Substitutions in a minibinder against a YdhG-like domain-containing protein

Target, a YdhG-like domain-containing protein: MESAKKTSFNNVDEYLASVADAKQRSILERVRTTIKRTVPDAEETISYQMPAYRYHGILLYFAAWKNHWGLYPASNSIKETFRDELAHYKQTKGAIQFPWDDPFPDALLIKLIKKRVEENRTATQVNGAANFKTKK

Starting binder: MTFEKIAKAFSELILHPEENVKERVDEIIDMIREFVKELRHHHHHGNYSDEERRQLEELIIFAIVMADLADDNDDKALVKRAEELLDVVEQ

This is the structural model for those sequences.
Amino acid sequence: MESAKKTSFNNVDEYLASVADAKQRSILERVRTTIKRTVPDAEETISYQMPAYRYHGILLYFAAWKNHWGLYPASNSIKETFRDELAHYKQTKGAIQFPWDDPFPDALLIKLIKKRVEENRTATQVNGAANFKTKK
Amino acid sequence: MTFEKIAKAFSELILHPEENVKERVDEIIDMIREFVKELRHHHHHGNYSDEERRQLEELIIFAIVMADLADDNDDKALVKRAEELLDVVEQ
């Protein structure tokens, strides 16, 4: 390990290149493209060694795991609004898991991104000094 | 304890996910708990800045994610410990 020590990722291109499975890499490229098309002004970066997007604050992270890719954060409002559409995906507090073998969730992903945009705009506009009272 | 130290621990886990995952996640949960307690005492009762609270929430979300990946089907103790961090922050 130390003689071939892994370097940190400096950008999303490097993160994606590290994903050895070509199908998984292609899926993550679609996630990236969907975010960038839906929110062209979002800042793309790496945080916690994961792809991260900022738009009026943290917009989204995504990451590859052994059996799924994950999308973060998933607020209680998102989970309530899209309850039926999310019903078969595994969820933890603030997170949604998308199995690699499921059909790519094009329409749902766009809706989730737009809801996150709405949440960030609402927190900035209505609850300026009370950011922590905004649904998380 | 600092956000930078905790974030580095997560980054190391992401980059090197093969060894002692449960122990490393357990340590990260403890680091977050200690950090929250320190912030509360420094700010009298958890009067966090907007950025501090946002970063704490992110750390807790990712601790829950990592705990879920590390726990097996028969034992959700790590997930429970990570989820309890949300209660500590709200206090």

All structures were predicted, and each outcome came from comparing computed interfaces, not from measurement.

1. S11Q was flagged as a large loss in predicted affinity. Binder Ser11, in helix 1, had only grazed target Tyr48 and Gln49, and with glutamine there the binder could not be placed reliably. The longer side chain may have lacked room, and the starting design remained the current lead.

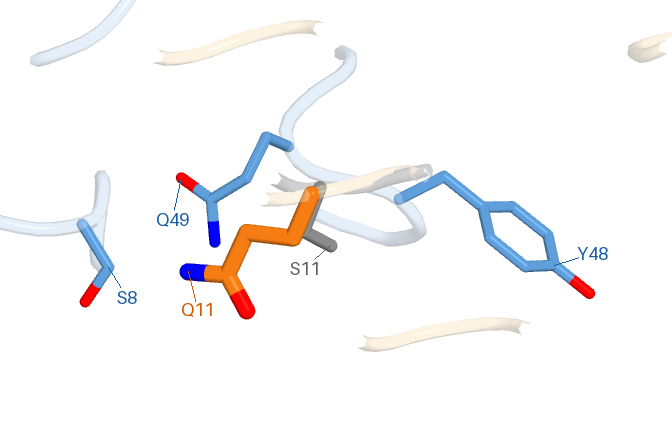
S11Q overlaid on the earlier pose, with the old side chain gray, the new one orange, and target Ser8, Tyr48 and Gln49 blue. The close-ups each come from a single predicted structure, whose polar contacts are dashed; only those that persist from model to model count as bonds in the text.

2. Carrying D50G, the binder formed a stronger predicted interaction and became the current lead. Its Asp50, in helix 3, had brushed target Asn131, whereas glycine made no lasting contact. Elsewhere, binder Tyr48 left target Phe132, and binder Lys76 no longer lay near target Lys90. Relief of that like-charge pairing may have helped indirectly.

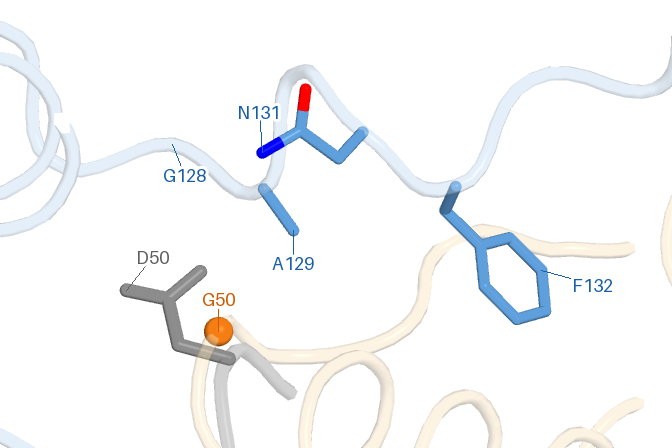
D50G beside target Gly128, Ala129, Asn131 and Phe132.

3. The modelled complex bearing V65M was likely looser than that of the current lead. Binder Val65, in helix 3, had rested on target Tyr72, and methionine reached target Trp65 as well. Despite the added contact, a compact side chain seemed to fit this aromatic surface better, and valine stayed.

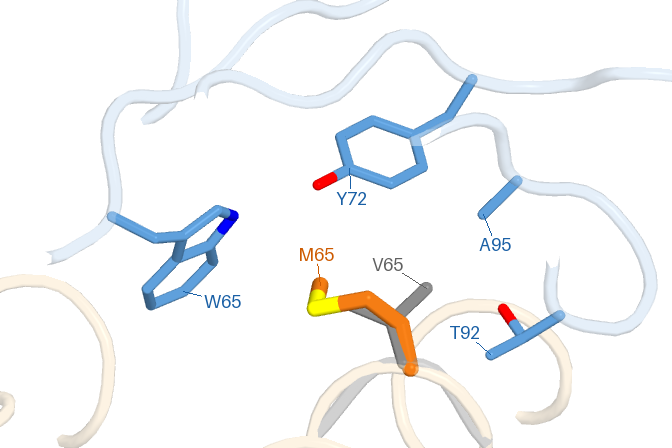
V65M with target Trp65, Tyr72, Thr92 and Ala95.

4. R53L was predicted to enhance affinity and was carried forward. In helix 3, binder Arg53 had lain against target Ala129, while leucine settled on target Phe132. Pairing a nonpolar side chain with an aromatic ring plausibly helped in this pose.

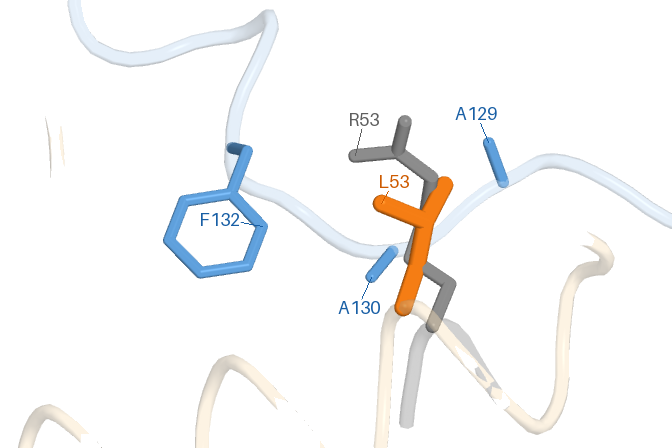
R53L near target Ala129, Ala130 and Phe132.

5. For F3V/L53Y, predicted binding was lower, and the pair was dropped. Binder Phe3, in helix 1, had touched target Tyr48, and binder Leu53 had touched target Phe132. Neither replacement held a contact, and the pose shifted, bringing binder Glu83 and Asp87 to target Lys93. Either lost hydrophobic contact could have been responsible.

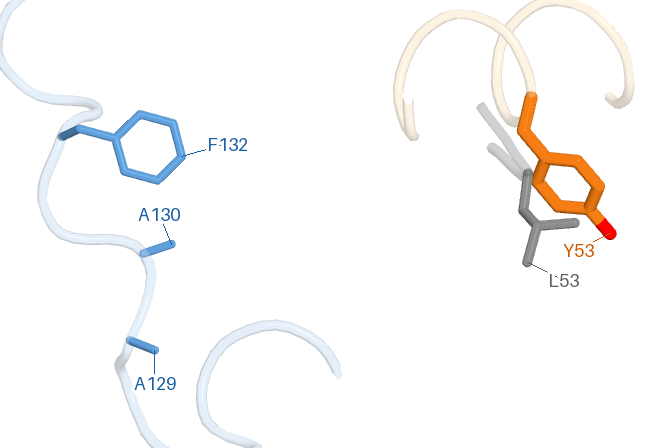
L53Y near target Ala129, Ala130 and Phe132.

6. With D72E/A82T, recognition of the target was predicted to improve greatly, and both substitutions entered the current lead. Binder Asp72, in helix 3, had lacked a stable partner. Glu72 lay against target Trp65 and hydrogen-bonded to target Asn67, His68 and the backbone of Lys66 and Asn67. Binder position 82, in helix 4, made no steady contact before or after. The pose also shifted, adding contacts from binder Phe10, Ser11 and Pro17 while losing others. This round alone could not apportion the credit.

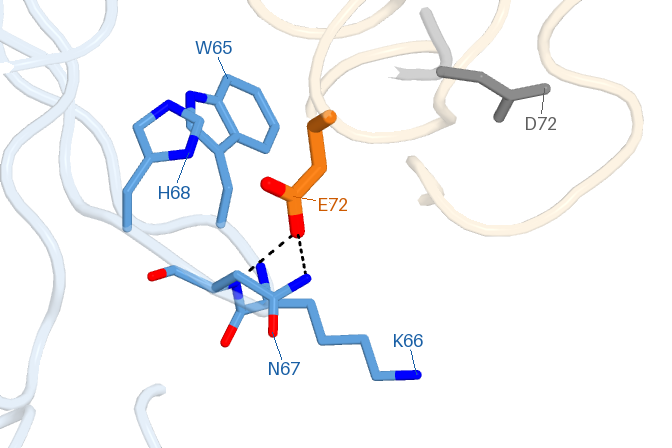
D72E with target Trp65, Lys66, Asn67 and His68, the old binder overlaid on the new pose.

7. E58D registered as flat in predicted affinity and was not kept. Binder Glu58, in helix 3, had formed a salt bridge with target Arg54 and a hydrogen bond to target Tyr61. The shorter aspartate lost both but hydrogen-bonded to target Tyr48, perhaps in compensation.

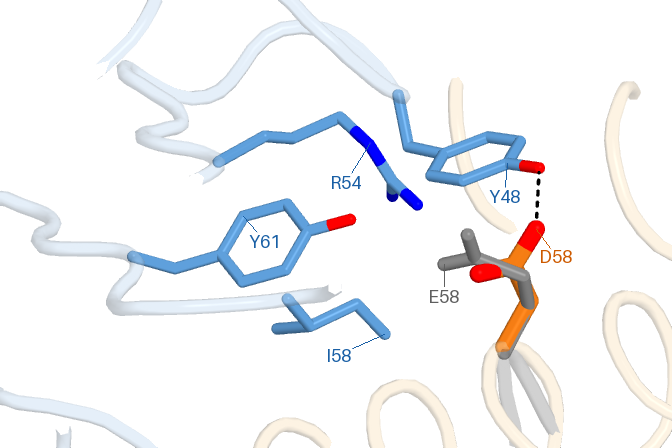
E58D among target Tyr48, Arg54, Ile58 and Tyr61.

8. Carrying E90D, the binder matched the current lead in predicted strength, so its Glu90 stayed. Both acids, in helix 4, touched target Lys133 and hydrogen-bonded to target Thr134. Aspartate added a salt bridge to that lysine while binder Ile64 lost contact with the threonine, changes that may have cancelled.

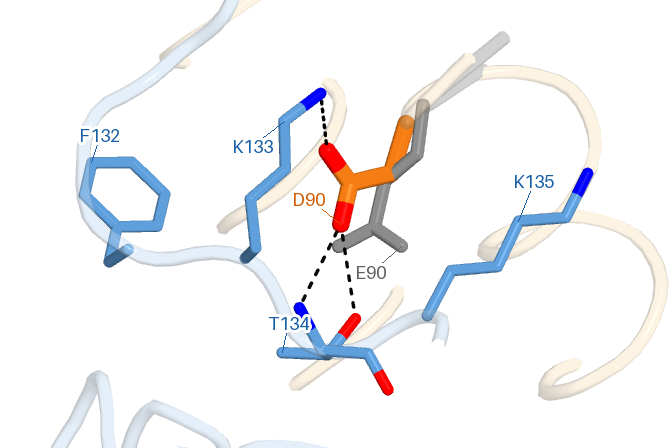
E90D alongside target Phe132, Lys133, Thr134 and Lys135.

9. The modelled complex bearing the reversion E72D was likely no tighter or looser than that of the current lead. Binder Asp72 now hydrogen-bonded to the same target residues as glutamate, Lys66, Asn67 and His68. Because this variant retained Thr82, the gain in round 6 probably owed more to A82T, although no direct contact explained how. The current lead kept Glu72.

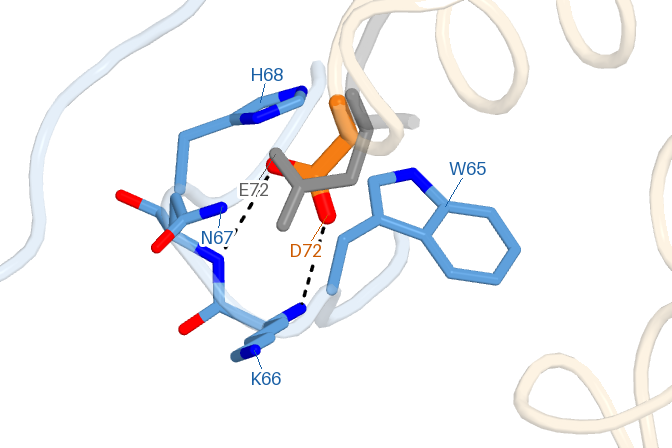
E72D with target Trp65, Lys66, Asn67 and His68.

10. L53Y, now tried alone, was predicted to preserve affinity and was not adopted. In the current pose, binder Leu53 had no steady partner, and tyrosine merely skimmed target Ala129. The position appeared to have become peripheral.

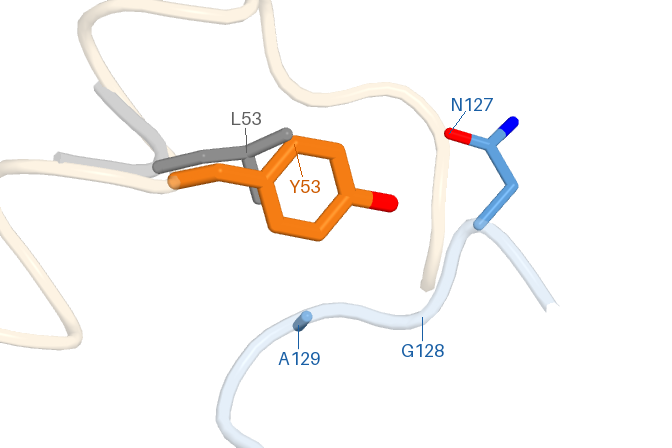
L53Y near target Asn127, Gly128 and Ala129.

11. For L53R, computed binding held steady, and leucine remained. The restored binder arginine reached target Gly128, where leucine had made no contact. The advantage of leucine in round 4 therefore seemed to depend on the earlier pose.

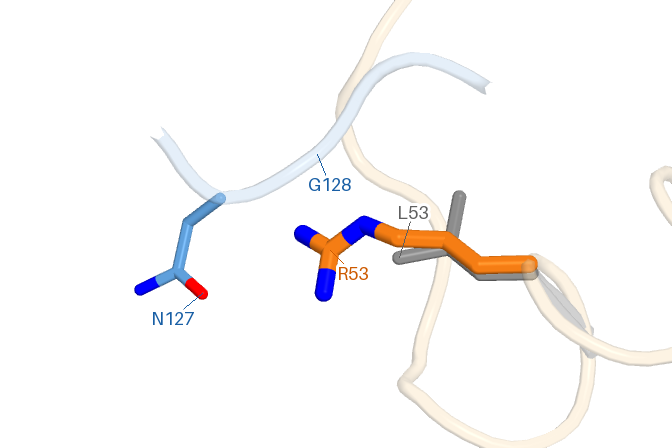
L53R near target Asn127 and Gly128.

12. With I14F, recognition was expected to continue unaltered. Binder Ile14, in helix 1, had sat against target Gln49 and Trp65, and phenylalanine extended to target Tyr15, Met50 and Ala63 as well. This largely nonpolar patch apparently accepted extra bulk without rewarding it, and isoleucine was retained.

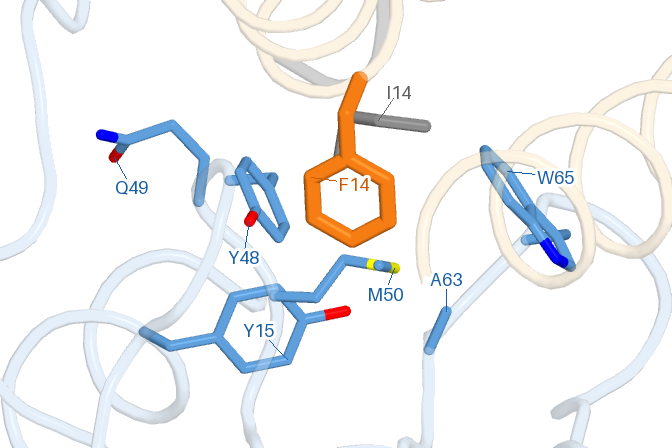
I14F among target Tyr15, Gln49, Met50, Ala63 and Trp65.

13. D87Q left predicted affinity level and was set aside. Binder Asp87, in helix 4, had formed a salt bridge with target Lys93, which the neutral glutamine scarcely reached. The bridge seemed to contribute little, as is common for charge pairs that compete with water.

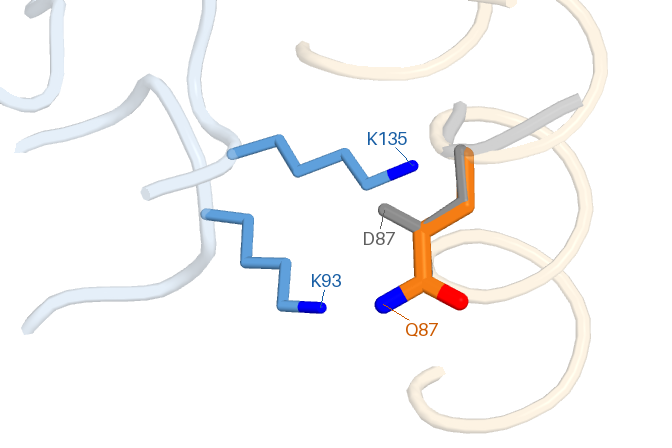
D87Q beside target Lys93 and Lys135.

14. Carrying I60V, the binder formed a predicted interaction about as strong as before. Both side chains, in helix 3, leaned on target Phe132, suggesting that the extra carbon of isoleucine was dispensable. The current lead was unchanged.

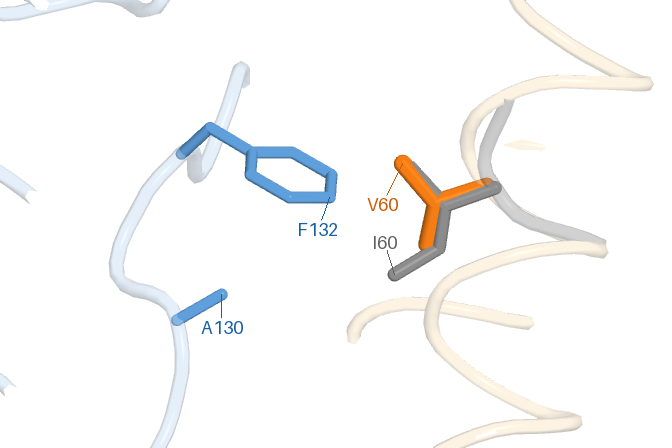
I60V beside target Ala130 and Phe132.

15. The complex bearing I14M was predicted to be about as tight as that of the current lead, which stood. Binder Met14 kept the contact with target Trp65 and exchanged target Gln49 for Met50. As in round 12, the site seemed to tolerate different hydrophobic shapes.

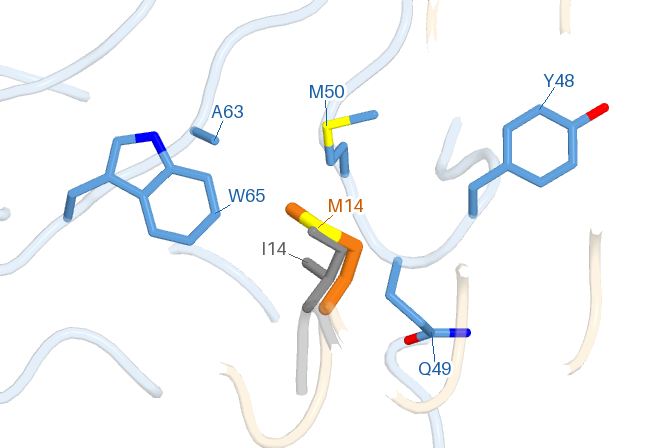
I14M among target Tyr48, Gln49, Met50, Ala63 and Trp65.

16. The reversion G50D was classed as preserving predicted affinity, and glycine stayed. Neither residue at binder position 50 held a contact with the target. The benefit seen in round 2 had apparently depended on the design in which it arose.

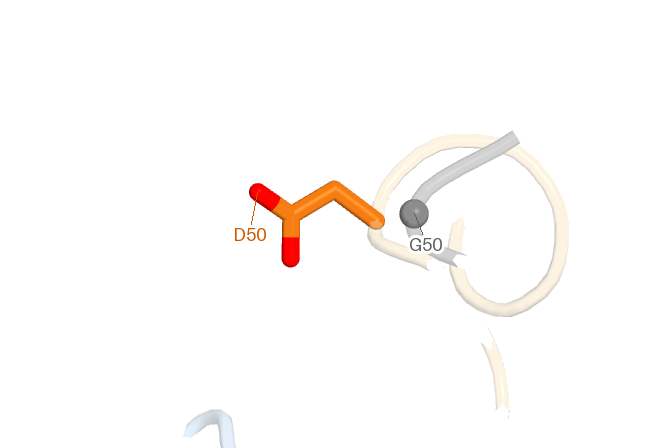
G50D, with no target residue close enough to be drawn.

17. For S11A/E57S, predicted binding was steady, and neither substitution was kept. Binder Ala11 rested on target Tyr48 as serine had, consistent with a preference for small residues there. In helix 3, binder Glu57 had lain across target Ile58 and Phe132, which the shorter serine only brushed. The separate effects were not resolved.

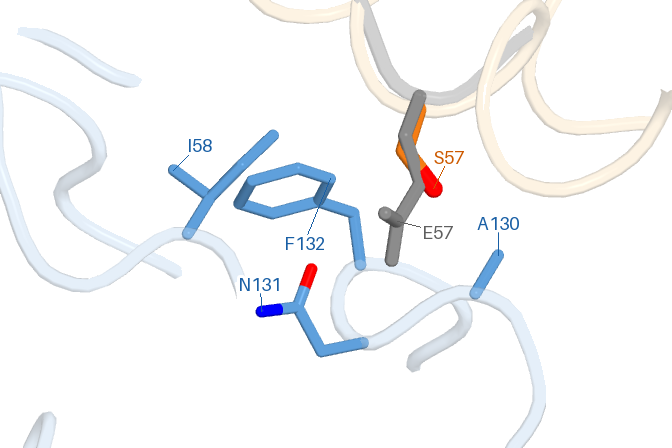
E57S near target Ile58, Ala130, Asn131 and Phe132.

18. With K8R/E19Q, recognition was predicted to remain much the same, and the pair was not taken up. Binder positions 8, in helix 1, and 19, in the following loop, made no lasting target contact before or after, which probably explained the lack of effect.

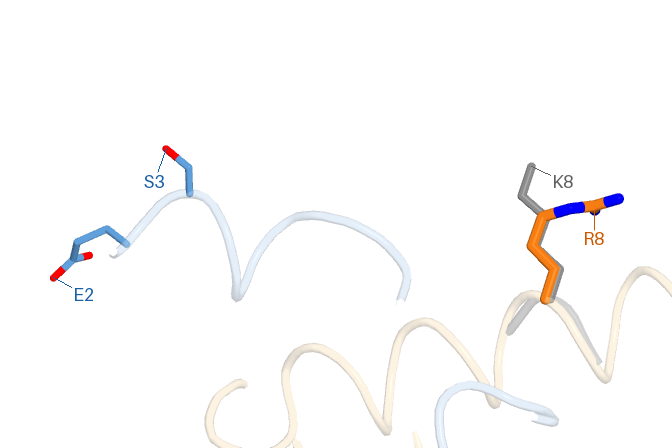
K8R with target Glu2 and Ser3.

The best design overall was that of round 6, carrying D50G/R53L/D72E/A82T. Its interface was modelled with confidence, and its predicted binding was far better than that of the starting design.

Final binder: MTFEKIAKAFSELILHPEENVKERVDEIIDMIREFVKELRHHHHHGNYSGEELRQLEELIIFAIVMADLADENDDKALVKRTEELLDVVEQ

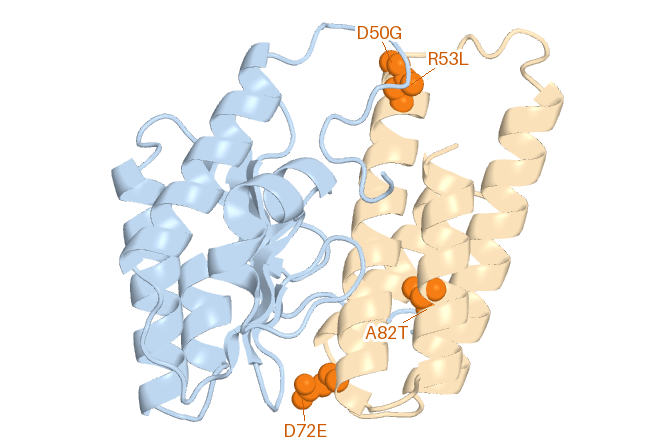
The final complex, with the target pale blue, the binder pale orange, and side chains that differ from the start as orange spheres.

The predictions favored a binder that covered target Tyr48, Met50, Trp65 and Tyr72 with hydrophobic side chains. These included binder Phe3, Phe10 and Ile14 in helix 1, and Phe62, Ile64, Val65 and Leu69 in helix 3, while binder Ile60 and Ile61 met target Phe132. Acidic residues supplied the polar contacts: binder Glu58 paired with target Arg54, binder Asp71 paired with target Lys90, and binder Asp68 hydrogen-bonded to target Trp65, His68, Tyr72 and Gln97. Many of these positions were never varied, so their roles rested on modelled contacts alone.

Among the binder positions tested, the predictions favored a small residue at 11, a compact hydrophobic one at 65 and, by inference, threonine at 82. They accepted several hydrophobic residues at 14 and either acid at 58, 72 and 90, while positions 50 and 53 mattered little in the final pose. They disfavored glutamine at 11, methionine at 65 and the F3V/L53Y pair, and added contacts alone did not ensure stronger predicted binding.